# Mutations in a minibinder against thioredoxin-dependent peroxiredoxin

The target is thioredoxin-dependent peroxiredoxin.

Target sequence: MSVAEGAPAPDFSLPASGGRQVSLTAMKGRPFVLYFYPKADTSGCTKEACDFQEALPALAATGLEVIGVSPDPMKPIEKFAEKYGLTFPLASDAEKQAAEAYGTWVEKSMYGRTYMGMERSTFLIDREGKVARIWRKVKVPGHAKAVMDAAKALG

Starting binder sequence: DKEVERLVRQMEAKMKALKQEKQRLKKLLAQNPGSKSLQKRVIKMESKVIEHEDPMIQFKEVFMNQ

Every structure and outcome here reflects a computational prediction of the interface, and none is a laboratory measurement.

Trial 1. The binder receives E53K and F63V, both in its second helix. E53 hydrogen-bonds to the target's S43, including its backbone, and F63 rests against target R113 and Y115. Predicted affinity falls sharply relative to the starting design. The mutant has no reliable modelled placement on the target. Lysine cannot accept hydrogen bonds as glutamate does, and valine lacks the broad aromatic face, so either mutation could be responsible.

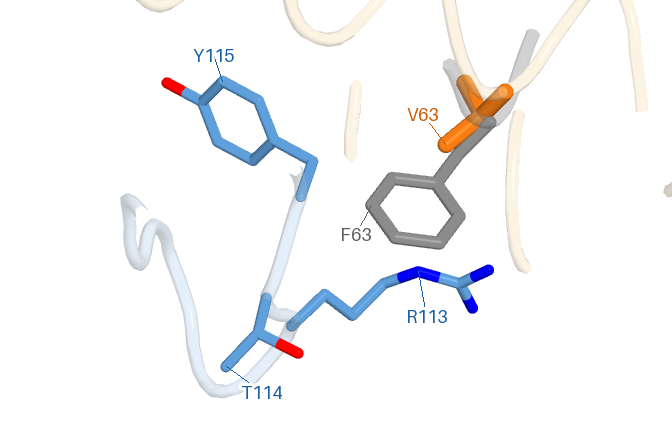
F63V beside target R113, T114 and Y115, with the old side chain in gray, the new one in orange and target residues in blue. These views use one predicted model apiece and draw its polar contacts as dashes; the text goes by what most predictions agree on, which may be fewer bonds.

Trial 2. E53L and D54Q replace neighbouring acidic residues of the binder. E53 bonds to target S43, while D54 touches target P38 and forms a salt bridge with R120. Computed binding goes far down. Again the binder's position is too uncertain to assign contacts. Leucine has no polar group and glutamine no charge, suggesting that this polar patch needs at least one of the carboxylates.

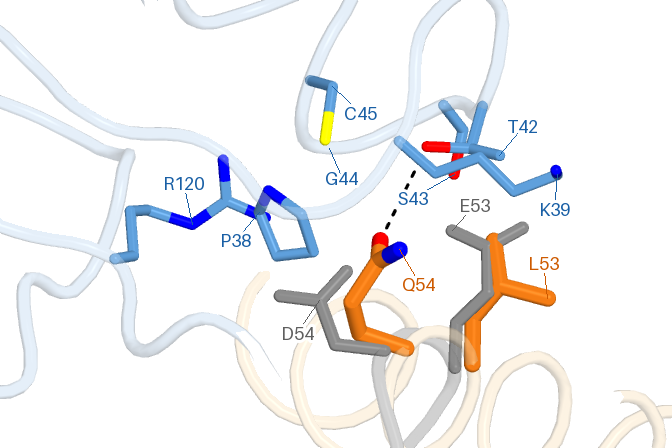
E53L and D54Q near target P38, S43, G44 and R120.

Trial 3. M15Q changes a residue in the binder's first helix that has no persistent contact with the target. The mutation is predicted to stabilize the complex, and this becomes the best design so far. Q15 also stays clear of the target, so contacts do not explain the gain.

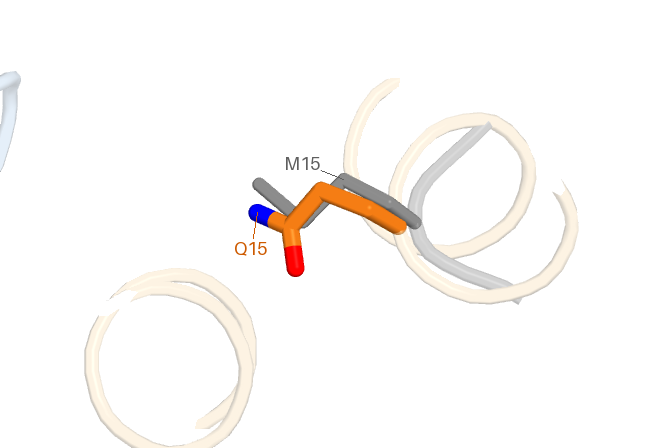
M15Q, with no target residue close enough to show.

Trial 4. Q58F and E61Y put aromatic rings in the second helix. Q58 lies against target G117 and hydrogen-bonds to the backbone of M118, and E61 forms a salt bridge with target K39. Predicted affinity falls, and the pair is dropped. F58 reaches target P38, P71, W105, Y115, G117 and M118, whereas Y61 makes no lasting contact. The wider nonpolar contact apparently fails to offset the lost polar interactions.

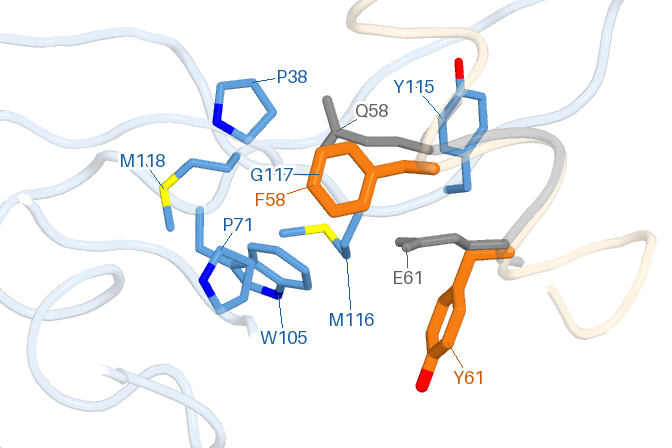
Q58F and E61Y near target P38, P71, W105, Y115 and M118.

Trial 5. The mutations are E3L, F59N, E61G and V62L. Binder E3 grazes target R113, F59 sits against M110, R113 and Y115, E61 pairs with K39, and V62 touches Y115. Together they are predicted to destabilize the complex severely. L3 and L62 keep their predecessors' contacts, but N59 retains only Y115, G61 loses K39, and binder F63 slips off Y115. Reduced aromatic packing is a plausible cause, although glycine may also weaken the helix.

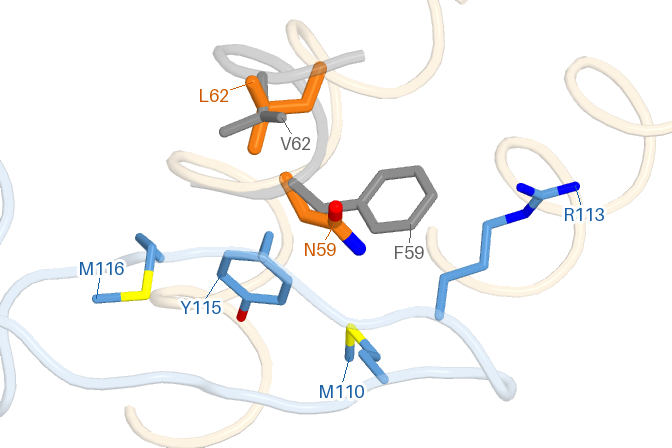
F59N and V62L beside target M110, R113 and Y115.

Trial 6. Q58N shortens by one methylene the binder side chain that touches target G117 and bonds to the M118 backbone. Computed binding goes down. N58 instead lies against target Y115 and hydrogen-bonds to the backbone of M116. In this design, the shorter amide seems to gain less from its new partners than it gives up.

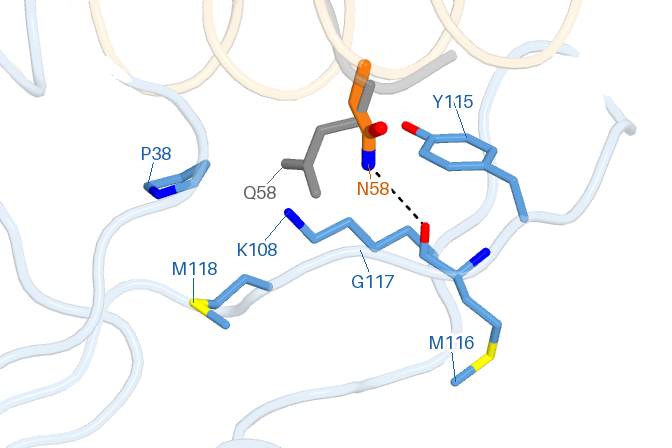
Q58N beside target Y115, M116, G117 and M118.

Trial 7. E3N, E46F, E61F and F63I are made together. Binder E3 brushes target R113, and E46 brushes target K47 and P141. E61 pairs with K39, and F63 covers R113 and Y115. A large fall in predicted affinity follows, with no dependable binding arrangement. Losing the ring at 63 or the salt bridge at 61 could contribute, but the effects cannot be separated.

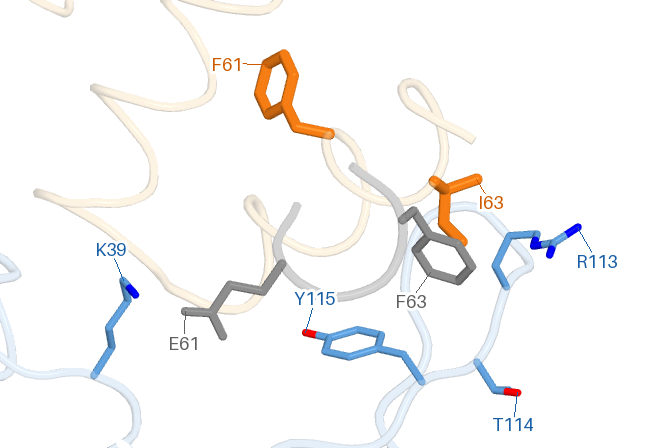
E61F and F63I near target K39, R113 and Y115.

Trial 8. K19E reverses a charge in the first helix, away from the target, and I57V trims a binder residue that lies against target K39 and T42. Computed binding goes up, and both mutations join M15Q in the best design so far. V57 keeps both partners, and E19 remains out of contact. Elsewhere, binder Q10 settles against target Y111 and E53 against S43, while E61 loses its packing on K39. The smaller valine may let the helix seat better, though the charge change could equally matter.

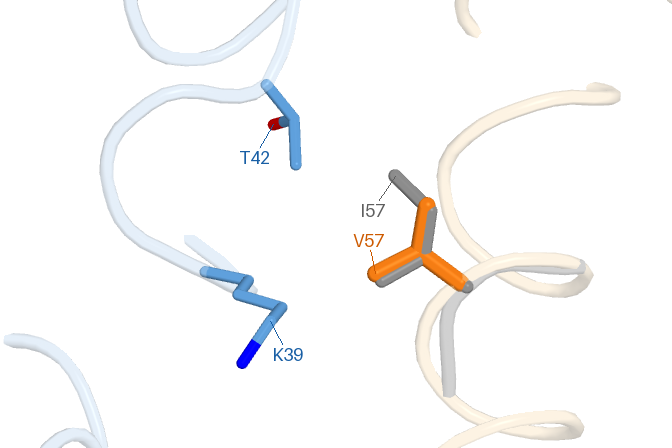
I57V beside target K39 and T42.

Trial 9. V62A shrinks a binder side chain that rests on target Y115. This is predicted to destabilize the complex. A62 still touches Y115, and binder D1 and E3 gain salt bridges with target R113. However, the backbone of binder P55 loses its hydrogen bond to Y115, and Q10 and H52 lose contact with target Y111 and M110, respectively. Valine's bulk probably helps position the binder against this surface.

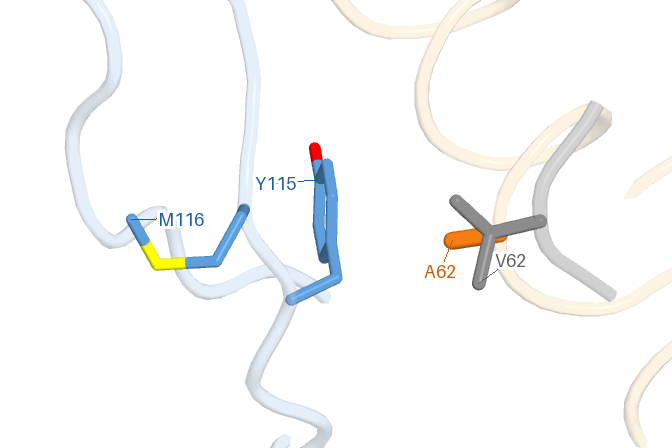
V62A next to target Y115 and M116.

Trial 10. L7F adds a ring where the first helix meets target Y111, and F59L removes the one that contacts target M110, R113 and Y115. Predicted affinity falls. F7 reaches both Y111 and R113, but L59 holds only Y115, and binder F63 and P55 lose their interactions with that tyrosine. Asparagine at 59 came with the same losses in trial 5, which suggests that hydrophobicity alone cannot replace the phenylalanine.

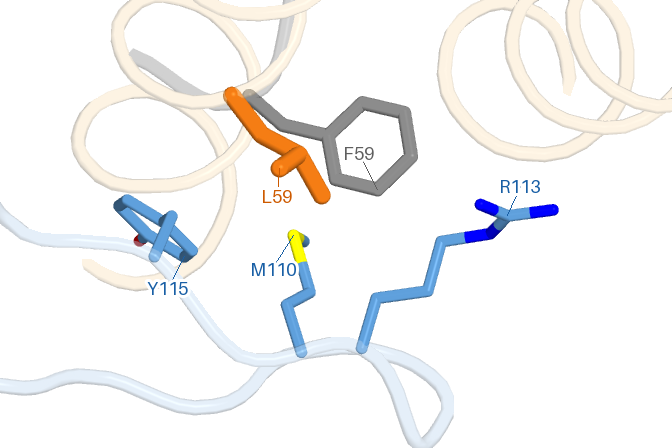
F59L beside target M110, R113 and Y115.

Trial 11. The binder takes K27R, at a position with no stable target contact, and F63H, at the ring lying on target R113 and Y115. Computed binding drops steeply. R27 remains out of contact, and H63 only skims R113, T114 and Y115. Binder E53 also loses a hydrogen bond to the backbone of target G44. The smaller, more polar ring at 63 is the likelier cause.

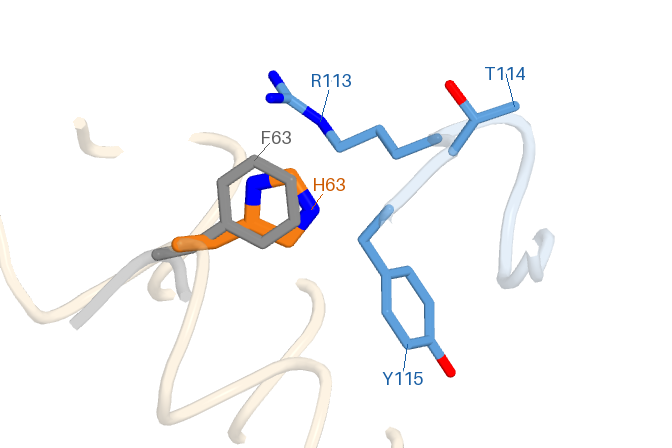
F63H near target R113, T114 and Y115.

Trial 12. M11A truncates a first-helix side chain that contacts target M110 and Y111. Predicted affinity falls. A11 keeps only Y111, while binder H52 and P55 come away from M110 and Q10 from Y111. In this design, the methionine appears to support a hydrophobic cluster where both binder helices meet the target.

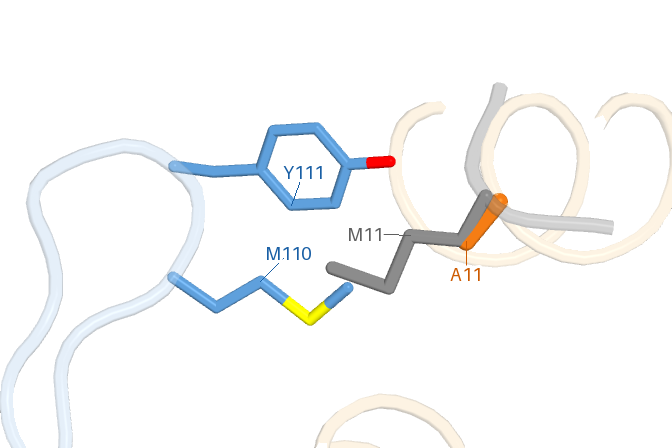
M11A beside target M110 and Y111.

Trial 13. M11A, S47N, P55D and Q58N are combined. Binder M11 touches target M110 and Y111, and S47 grazes K139 and P141. P55 contacts M110 and bonds through its backbone to Y115, while Q58 meets P38, G117 and the M118 backbone. The set is predicted to stabilize the complex, and all four mutations enter the best design so far. A11 adds a backbone hydrogen bond to Y111, N47 sits more firmly against K139 and P141, D55 keeps M110, and N58 moves to Y115. Binder F59 also reaches Y111. M11A and Q58N each lowered computed binding alone, so their effects evidently depend on context. Removing a proline may let the second helix adjust, but no variant isolates P55D.

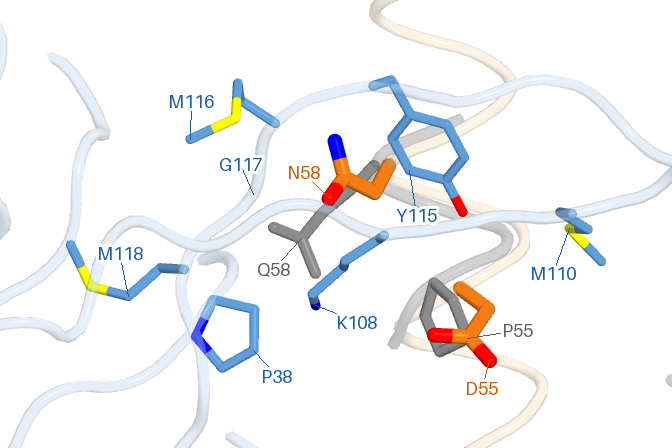
P55D and Q58N near target K108, M110, Y115 and M118.

Trial 14. The mutations are L7W, D54W, V57Q and F63L. Binder L7 touches target Y111, D54 meets P38 and pairs with R120, V57 lies on K39 and T42, and F63 on R113 and Y115. Computed binding goes far down, and no trustworthy placement emerges. Tryptophan at 54 removes the salt bridge and may crowd the site, but the lost ring at 63 or the other mutations could share the blame.

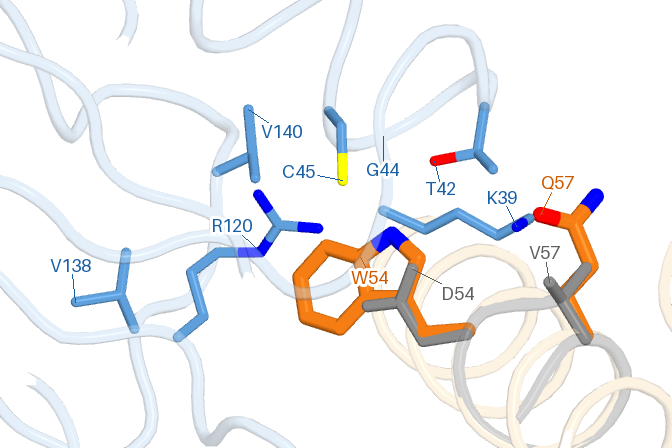
D54W and V57Q near target K39, T42 and R120.

Trial 15. N47S restores serine where asparagine contacts target K139 and P141, and E61R reverses the charge that pairs with target K39. Predicted affinity is essentially unchanged, and neither mutation is kept. S47 touches its partners only lightly, while R61 hydrogen-bonds to the backbone of target P38. Binder V57 shifts from T42 to P38, and E53 regains its bond to G44. The K39 salt bridge thus seems replaceable, perhaps because other contacts compensate.

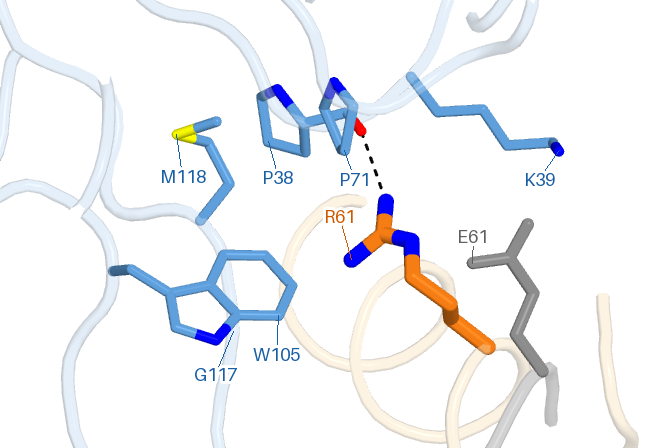
E61R near target P38, K39 and W105.

Trial 16. Q10M changes a binder residue lying on target Y111, and N58Q lengthens the one lying on target Y115. Computed binding holds about level, so the best design so far stays in place. M10 keeps Y111, and Q58 recovers P38, G117 and the hydrogen bond to the M118 backbone. Binder D55 gains a salt bridge with target K108 and a backbone bond to Y115. Either amide appears workable at 58 in this setting, though Q10M could mask a difference.

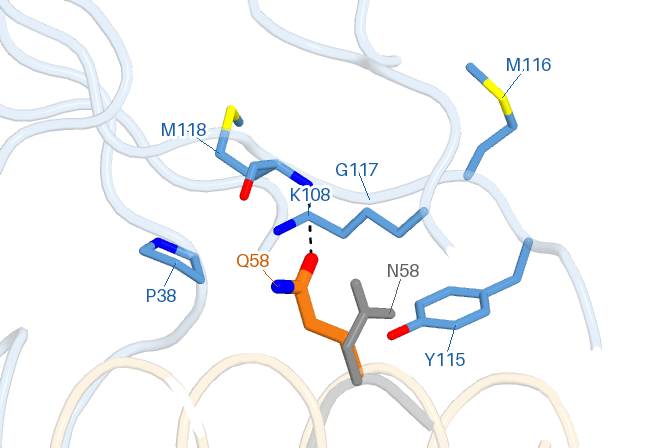
N58Q beside target P38, Y115, G117 and M118.

Trial 17. L7F and F63R alter the binder's contacts with target Y111 and with R113 and Y115, respectively. The pair is predicted to destabilize the complex greatly. F7 still touches Y111, but R63 has no lasting partner, and binder F59 loses Y115. Arginine may be repelled by target R113, and like the other replacements at 63 it lacks phenylalanine's nonpolar ring.

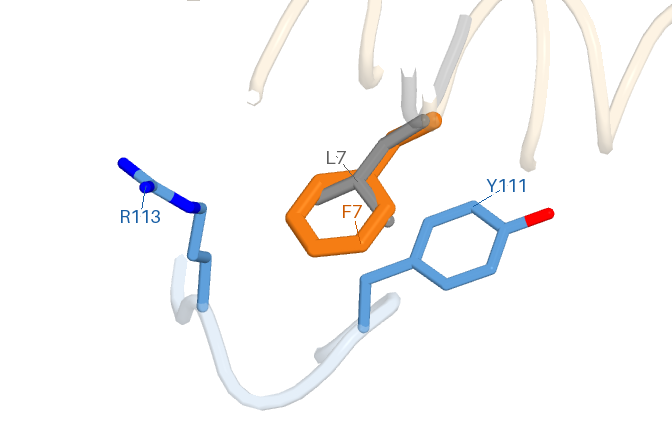
L7F beside target Y111 and R113.

The best design overall comes from trial 13 and carries M11A, M15Q, K19E, S47N, P55D, I57V and Q58N. Its predicted affinity is far above that of the starting design, and its interface is modelled with confidence.

Final binder sequence: DKEVERLVRQAEAKQKALEQEKQRLKKLLAQNPGSKSLQKRVIKMENKVIEHEDDMVNFKEVFMNQ

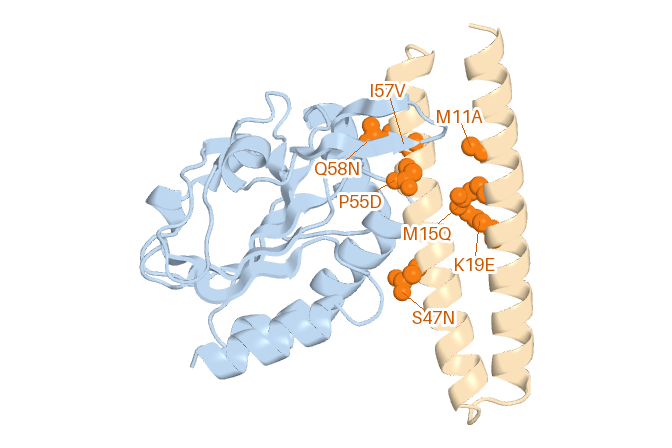
The final complex, with the target in pale blue, the binder in pale orange and the side chains that differ from the start as orange spheres.

The predictions favor a binder that covers target M110, Y111, R113 and Y115 with aromatic and other nonpolar side chains. Phenylalanine is preferred at binder positions 59 and 63, supported by valine rather than alanine at 62, with L7, Q10 and A11 against Y111. Every design that replaces F63 shows a large fall in computed binding, and both that replace F59 also decline, although each carries other mutations.

Along the same helix, the predictions favor carboxylates at binder 53 and 54, facing target S43 and R120, again on evidence from combined mutations. A compact hydrophobic residue at 57 suits target K39 and T42, and I50 stays against target G44 and V140. An amide suits 58, with the preferred length depending on the rest of the design. Positions 10, 47 and 61 appear more tolerant.

The changes to avoid are removing either phenylalanine, neutralizing or reversing the acidic pair, and trading polar interactions for aromatic bulk. Alanine at 11 and asparagine at 58 improve predicted affinity only as part of the set that includes N47 and D55, so they are best carried together.